Scientist: The target is a DUF4258 domain-containing protein from a Candidatus Woesearchaeota archaeon: MKVPWNIHSVTLSATKHFAIDYMRPWSWDFNDLREAIARAYKITKEGKEKYEIYVQKRGYKKIIAAYYDTEKQLLCITGSQGGKRT

The starting binder is a nanobody, numbered sequentially along its chain: QVQLQESGGGLVQAGGSLRLSCAASGQISSVDLFGWFRQAPGKEREFVALIITGNGGTYYADSVQGRFTISRDNAETTVYLQMNSLKPEDTAVYYCAAERVLTASRPRGDDYWGQGTQVTVSS

Co-folded model of the target and the binder:
Amino acid sequence: MKVPWNIHSVTLSATKHFAIDYMRPWSWDFNDLREAIARAYKITKEGKEKYEIYVQKRGYKKIIAAYYDTEKQLLCITGSQGGKRT
Amino acid sequence: QVQLQESGGGLVQAGGSLRLSCAASGQISSVDLFGWFRQAPGKEREFVALIITGNGGTYYADSVQGRFTISRDNAETTVYLQMNSLKPEDTAVYYCAAERVLTASRPRGDDYWGQGTQVTVSS
């Protein structure tokens, strides 16, 4: 996966929507978010500064819609509450 | 401080269109994004759309993707929500919001909200 950021040093940020609707139910802090993105199994570029980051936690696959620009901030915008594979 | 005022709500038949406006004033240069949220009676407020203030993109809830468009005017003081192909389930009070994003060093963000505008979609 070729991305313009170094996951171990990039500033992670989140919208309030992402924090409340995704991180809180997932019981994630920003350390958890960084670790999940570091272990992403797929990342796609969806536009000039738009990325989709495919992560897995506790057997569930999740998609994080993210924004990254030259100011070296990776902003997590919204997610998919990925369907549980039943 | 940021002040937000919504307008453009009303009654519209299913399949119709409405355009909501949100006038922003105050220290809007400190805001990272603007968004639209909605709340139907007895339900939790839900995300609809957002736009990043920089050279950023737009993001939508799955339920409105392809039907709604968020945008800003060239003066960057007004945020719009163009709502097409409206359905009765889009009936809600729509709120404009402005937000500074959260980081590990700023885990409590300030957000600013308008008073809301009612959208009613009749069948």

Where do they meet?

Colleague: The binder's CDR2 lies against the target's strand residues Lys50, Ala65, Tyr67 and Ile77. Its CDR3 follows target Ser13 through Lys16 and reaches Phe30 on a helix. Every complex here is a model, so every binding outcome is a prediction. Each mutant is compared with the template, the best design so far.

Scientist: What does Y59V do in CDR2?

Colleague: Predicted affinity holds about level, so the template stays. The tyrosine touches target Lys50, Ala65 and Ile77, while valine reaches only Ile77. The ring's wider coverage seems dispensable in this setting.

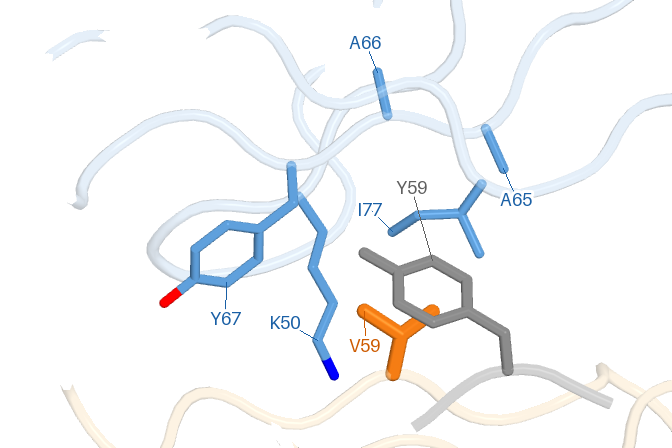
Y59V near target Lys50, Ala65 and Ile77, with the old side chain gray, the new one orange and target residues blue. Here and below, any dashes link polar atoms that lie close in one sampled model; some don't hold up in repeat predictions, and the text doesn't count them.

Scientist: And A104H/D111H in CDR3?

Colleague: There is little change in predicted affinity, and neither is kept. His104 meets target Phe30, as alanine does. His111 still touches target Lys16 but lacks the aspartate's salt bridge. Either that bridge matters little or His104 compensates.

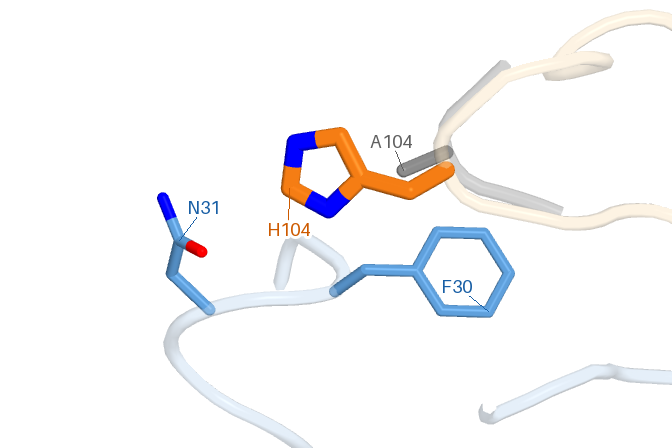
A104H beside target Phe30 and Asn31.

Scientist: What about E99Q, also in CDR3?

Colleague: Predicted affinity is much the same, and the template stands. Glu99 rests against target Thr15 and Lys16 and hydrogen-bonds to the Lys16 backbone. Glutamine only grazes Lys16, so a neutral polar side chain of similar shape appears tolerable despite the looser fit.

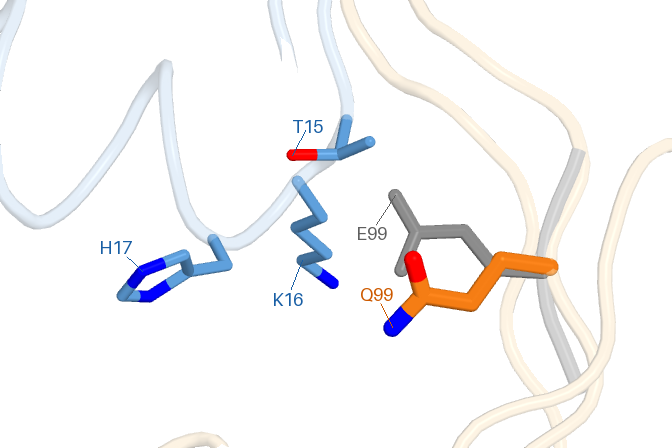
E99Q near target Thr15, Lys16 and His17.

Scientist: How does G57Q/L102T fare?

Colleague: Predicted affinity falls sharply, and the mutant has no reliable modelled pose. In the template, CDR2's Gly57 skims target Lys50 and Tyr67. CDR3's Leu102 pairs its backbone with target Ala14 and lies against Lys16 and Phe30. Glutamine might crowd CDR2, or the shorter, polar threonine might weaken the CDR3 anchor, but their effects can't be separated.

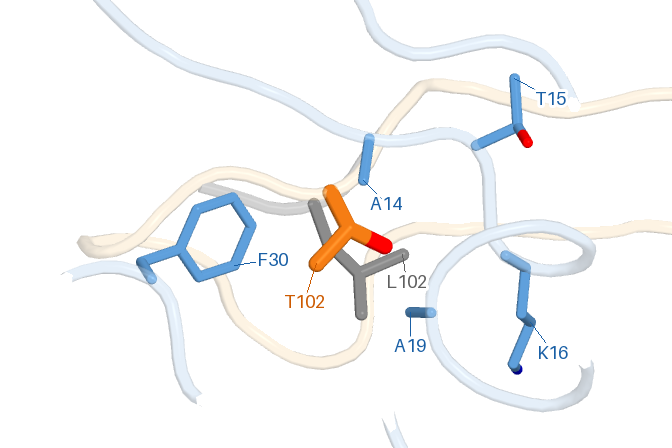
L102T with target Ala14, Lys16 and Phe30.

Scientist: What happens with I52L/V101P?

Colleague: Predicted affinity rises, and this becomes the template. In CDR2, Leu52 keeps isoleucine's contacts with target Tyr67 and Ile77. In CDR3, Pro101 retains target Leu75 but gives up valine's contacts with Ser13, Ala14 and Thr15. The contacts don't explain the gain. Proline may stiffen the loop usefully, though leucine could contribute too.

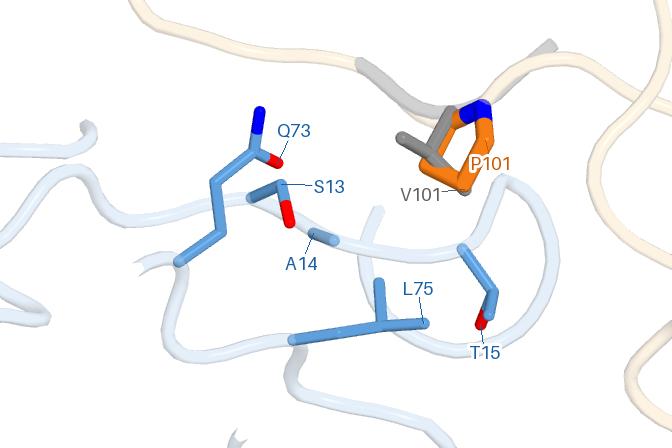
V101P with target Ser13, Ala14, Thr15 and Leu75.

Scientist: And N55T/E99G?

Colleague: That pair lowers predicted affinity and is dropped. CDR2's Thr55 meets target Tyr67 just as asparagine does. Gly99 loses the glutamate's hold on target Thr15 and Lys16, and binder Leu102 leaves Phe30, although binder Phe47 and Leu50 gain contacts. A looser CDR3 is a plausible cause, but Thr55 may share responsibility.

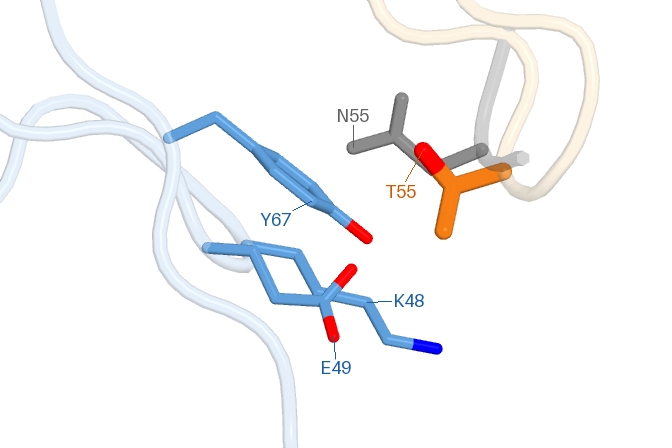
N55T near target Lys48, Glu49 and Tyr67.

Scientist: What does G109P do in CDR3?

Colleague: It raises predicted affinity and joins the template. Glycine has no lasting target contact, whereas proline settles against target Lys16, and binder Leu102 gains Ala19. Some contacts go, including binder Thr58's backbone hydrogen bond to Lys50. Proline probably helps by restricting the loop and offering a nonpolar surface to the lysine's long hydrocarbon stem.

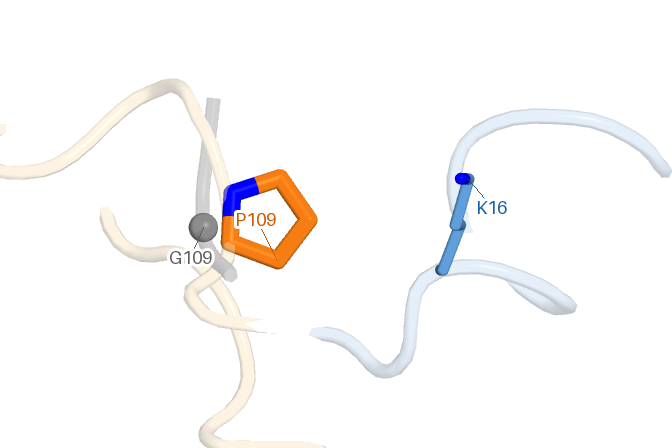
G109P beside target Lys16.

Scientist: What about L52F/P109S?

Colleague: Predicted affinity falls, so the template is unchanged. Phe52 keeps target Tyr67 but trades Ile77 for Leu75. Ser109 only brushes target Lys16, and binder Leu102 loses Ala19. Removing the helpful proline probably costs something, which leaves phenylalanine's own effect uncertain.

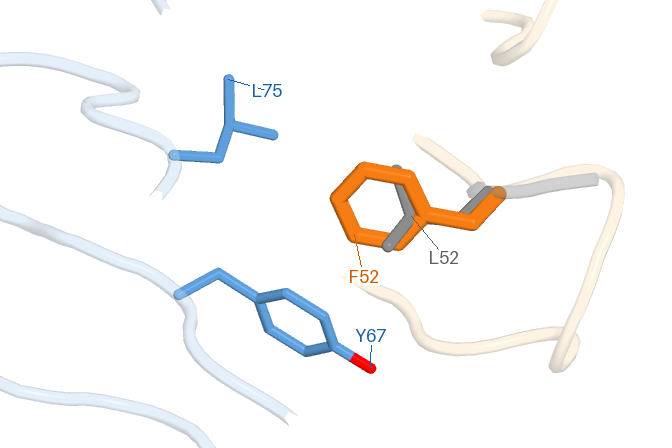
L52F near target Tyr67 and Leu75, with the old binder overlaid on the new pose.

Scientist: How about G54Y/A104E?

Colleague: The fall in predicted affinity is large, and both are discarded. CDR2's Gly54 hardly reaches target Tyr67, while Tyr54 hydrogen-bonds to Glu49 and touches Asp69. Binder Asn55 switches its hydrogen bond from the target's Lys48 backbone to Glu49. Glu104 simply meets Phe30, like alanine, so its charge may sit by a nonpolar surface without a partner.

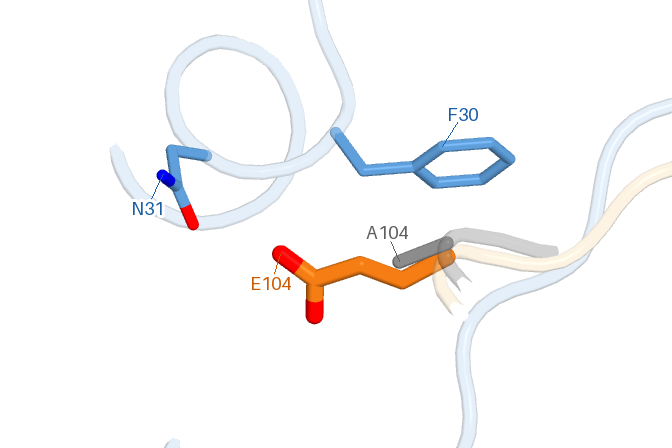
A104E beside target Phe30 and Asn31.

Scientist: And G54Y alone?

Colleague: Predicted affinity falls here too, though less steeply. The tyrosine rests on target Tyr67, but binder Leu52 loses Ile77 and Asn55 loses its bond to the Lys48 backbone. A bulky ring seems to disturb its CDR2 neighbours, so Gly54 stays. The comparison also suggests that Glu104 adds to the previous mutant's loss.

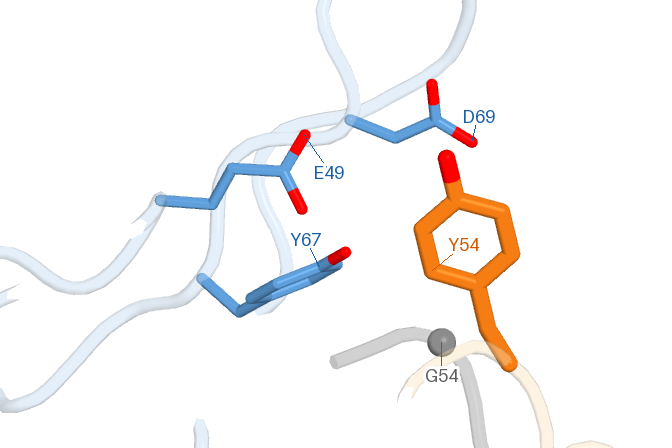
G54Y with target Glu49, Tyr67 and Asp69.

Scientist: What comes of Y59L/P101S?

Colleague: Predicted affinity falls a long way, and neither is retained. Leu59 keeps target Ile77 and Thr78 but loses Lys50 and Ala65. Ser101 trades proline's firm contact with target Leu75 for glancing ones, and binder Leu50 and Leu52 both leave Ile77. Since valine is tolerated at 59 in the starting design, I suspect the lost proline more, though nothing isolates it.

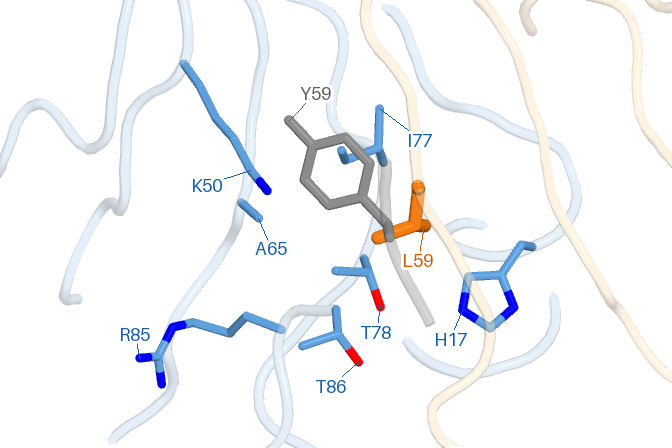
Y59L with target Lys50, Ala65, Ile77 and Thr78.

Scientist: And G54Y/R108E?

Colleague: This mutant's predicted affinity falls below the template's, so it is set aside. Tyr54 now touches target Asp69, while binder Asn55 loses both Tyr67 and the Lys48 backbone. In CDR3, neither Arg108 nor Glu108 holds a stable target contact. G54Y alone also loses ground, so the glutamate's part is unclear.

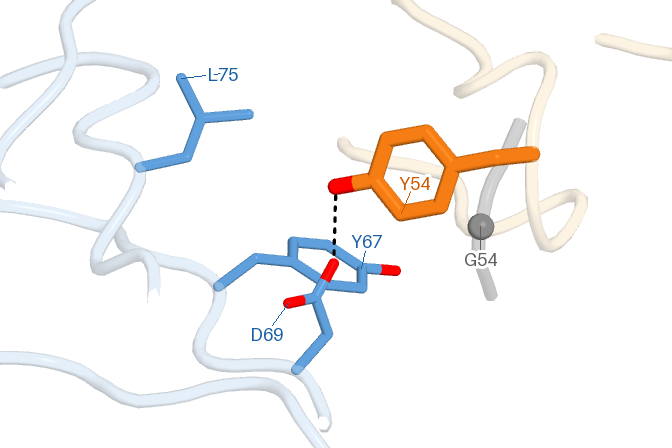
G54Y near target Tyr67, Asp69 and Leu75.

Scientist: What does D32G do in CDR1?

Colleague: Predicted affinity falls, and Asp32 stays. In this template the aspartate forms a salt bridge with target Lys72 and a hydrogen bond with Gln73. Glycine can make neither side-chain interaction, which probably accounts for the loss, and binder Leu52 also slips off Ile77.

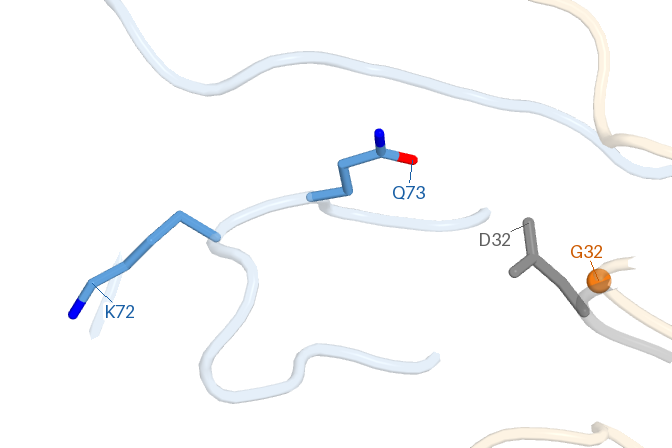
D32G near target Lys72 and Gln73.

Scientist: What about E99M?

Colleague: Predicted affinity falls steeply, and no dependable pose emerges, so Glu99 remains. Methionine lacks the polar tip that lets glutamate hydrogen-bond to the target's Lys16 backbone. Glutamine's tolerance in the starting design suggests that polarity matters more here than charge or that particular bond.

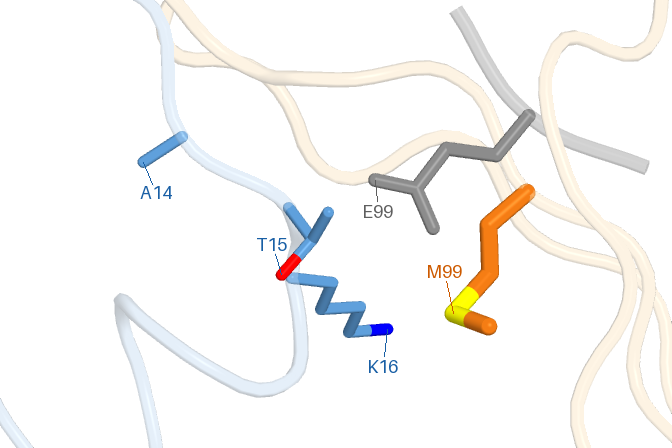
E99M with target Ala14, Thr15 and Lys16.

Scientist: And R108E alone?

Colleague: It lowers predicted affinity and isn't kept. Neither side chain engages the target consistently, so direct contacts don't explain it. Binder Leu52 loses target Ile77, and Asn55 switches from Lys48 to Glu49. The charge reversal may act indirectly, through the loop's shape.

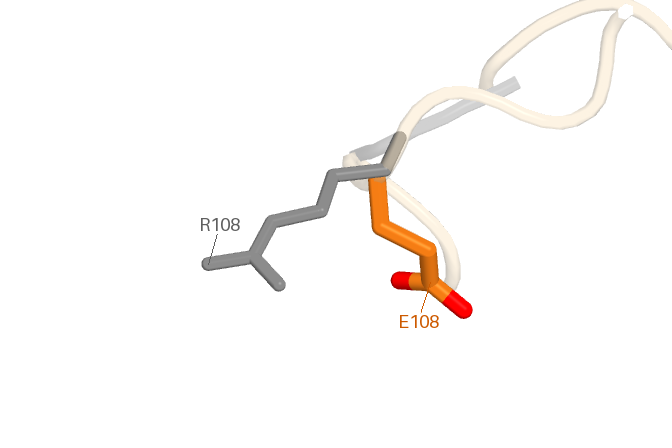
R108E, with no target residue close enough to be drawn.

Scientist: What happens with A104E/S105G in CDR3?

Colleague: Predicted affinity rises, making this the template. Alanine's contact is with target Phe30. Glu104 keeps that, lies against Leu12, hydrogen-bonds to the Leu12 backbone and forms a salt bridge with Arg34. Binder Pro109 also gains a backbone hydrogen bond to Lys16. Neither serine nor glycine at 105 holds the target, but glycine's flexibility may let the glutamate reach partners it misses in G54Y/A104E. The credit belongs to the pair.

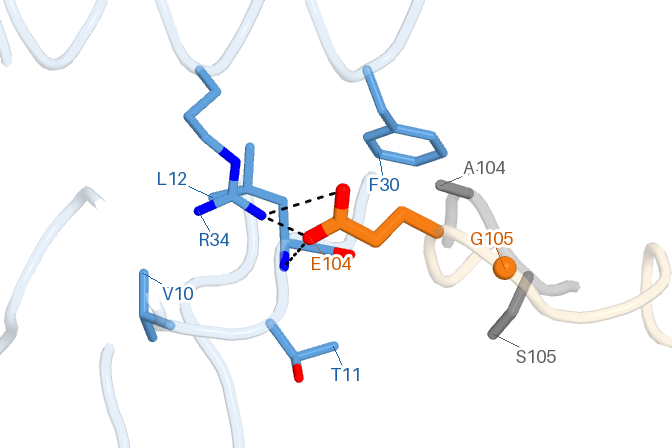
A104E/S105G with target Leu12, Phe30 and Arg34.

Scientist: Which design is best overall?

Colleague: The one carrying I52L/V101P/A104E/S105G/G109P. Its predicted affinity is far above the starting design's, and its modelled interface is confident.

Its sequence is: QVQLQESGGGLVQAGGSLRLSCAASGQISSVDLFGWFRQAPGKEREFVALILTGNGGTYYADSVQGRFTISRDNAETTVYLQMNSLKPEDTAVYYCAAERPLTEGRPRPDDYWGQGTQVTVSS

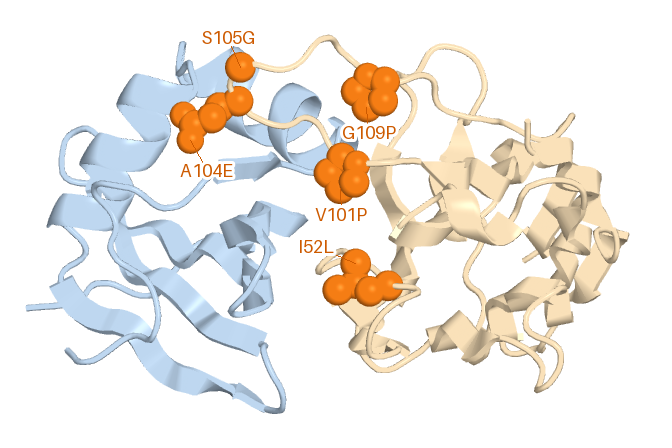
The final complex, with the target pale blue, the binder pale orange and the side chains that differ from the start as orange spheres.

Scientist: So what does this target want from a binder?

Colleague: The predictions favor nonpolar cover for the target's strands: binder Leu50 and Leu52 at Ile77, Leu52 also at Tyr67, and Pro101 at Leu75. Tyr59 extends that cover, though a smaller hydrophobic residue may serve.

They also favor a CDR3 that pairs its backbone with the target's, through Leu102 at Ala14 and Glu104 at Leu12. Glu104, accompanied by Gly105, supplies an acid for target Arg34. Around target Lys16, they favor a polar side chain at 99 and proline at 109, while Asp111's salt bridge seems less essential.

They favor keeping binder Asp32, Gly54 and Arg108, and avoiding a bulky ring at 54, methionine at 99 and glutamate at 108. Serine in place of either new proline, glycine at 99 and G57Q/L102T also look unfavorable, though that evidence comes only from paired mutations.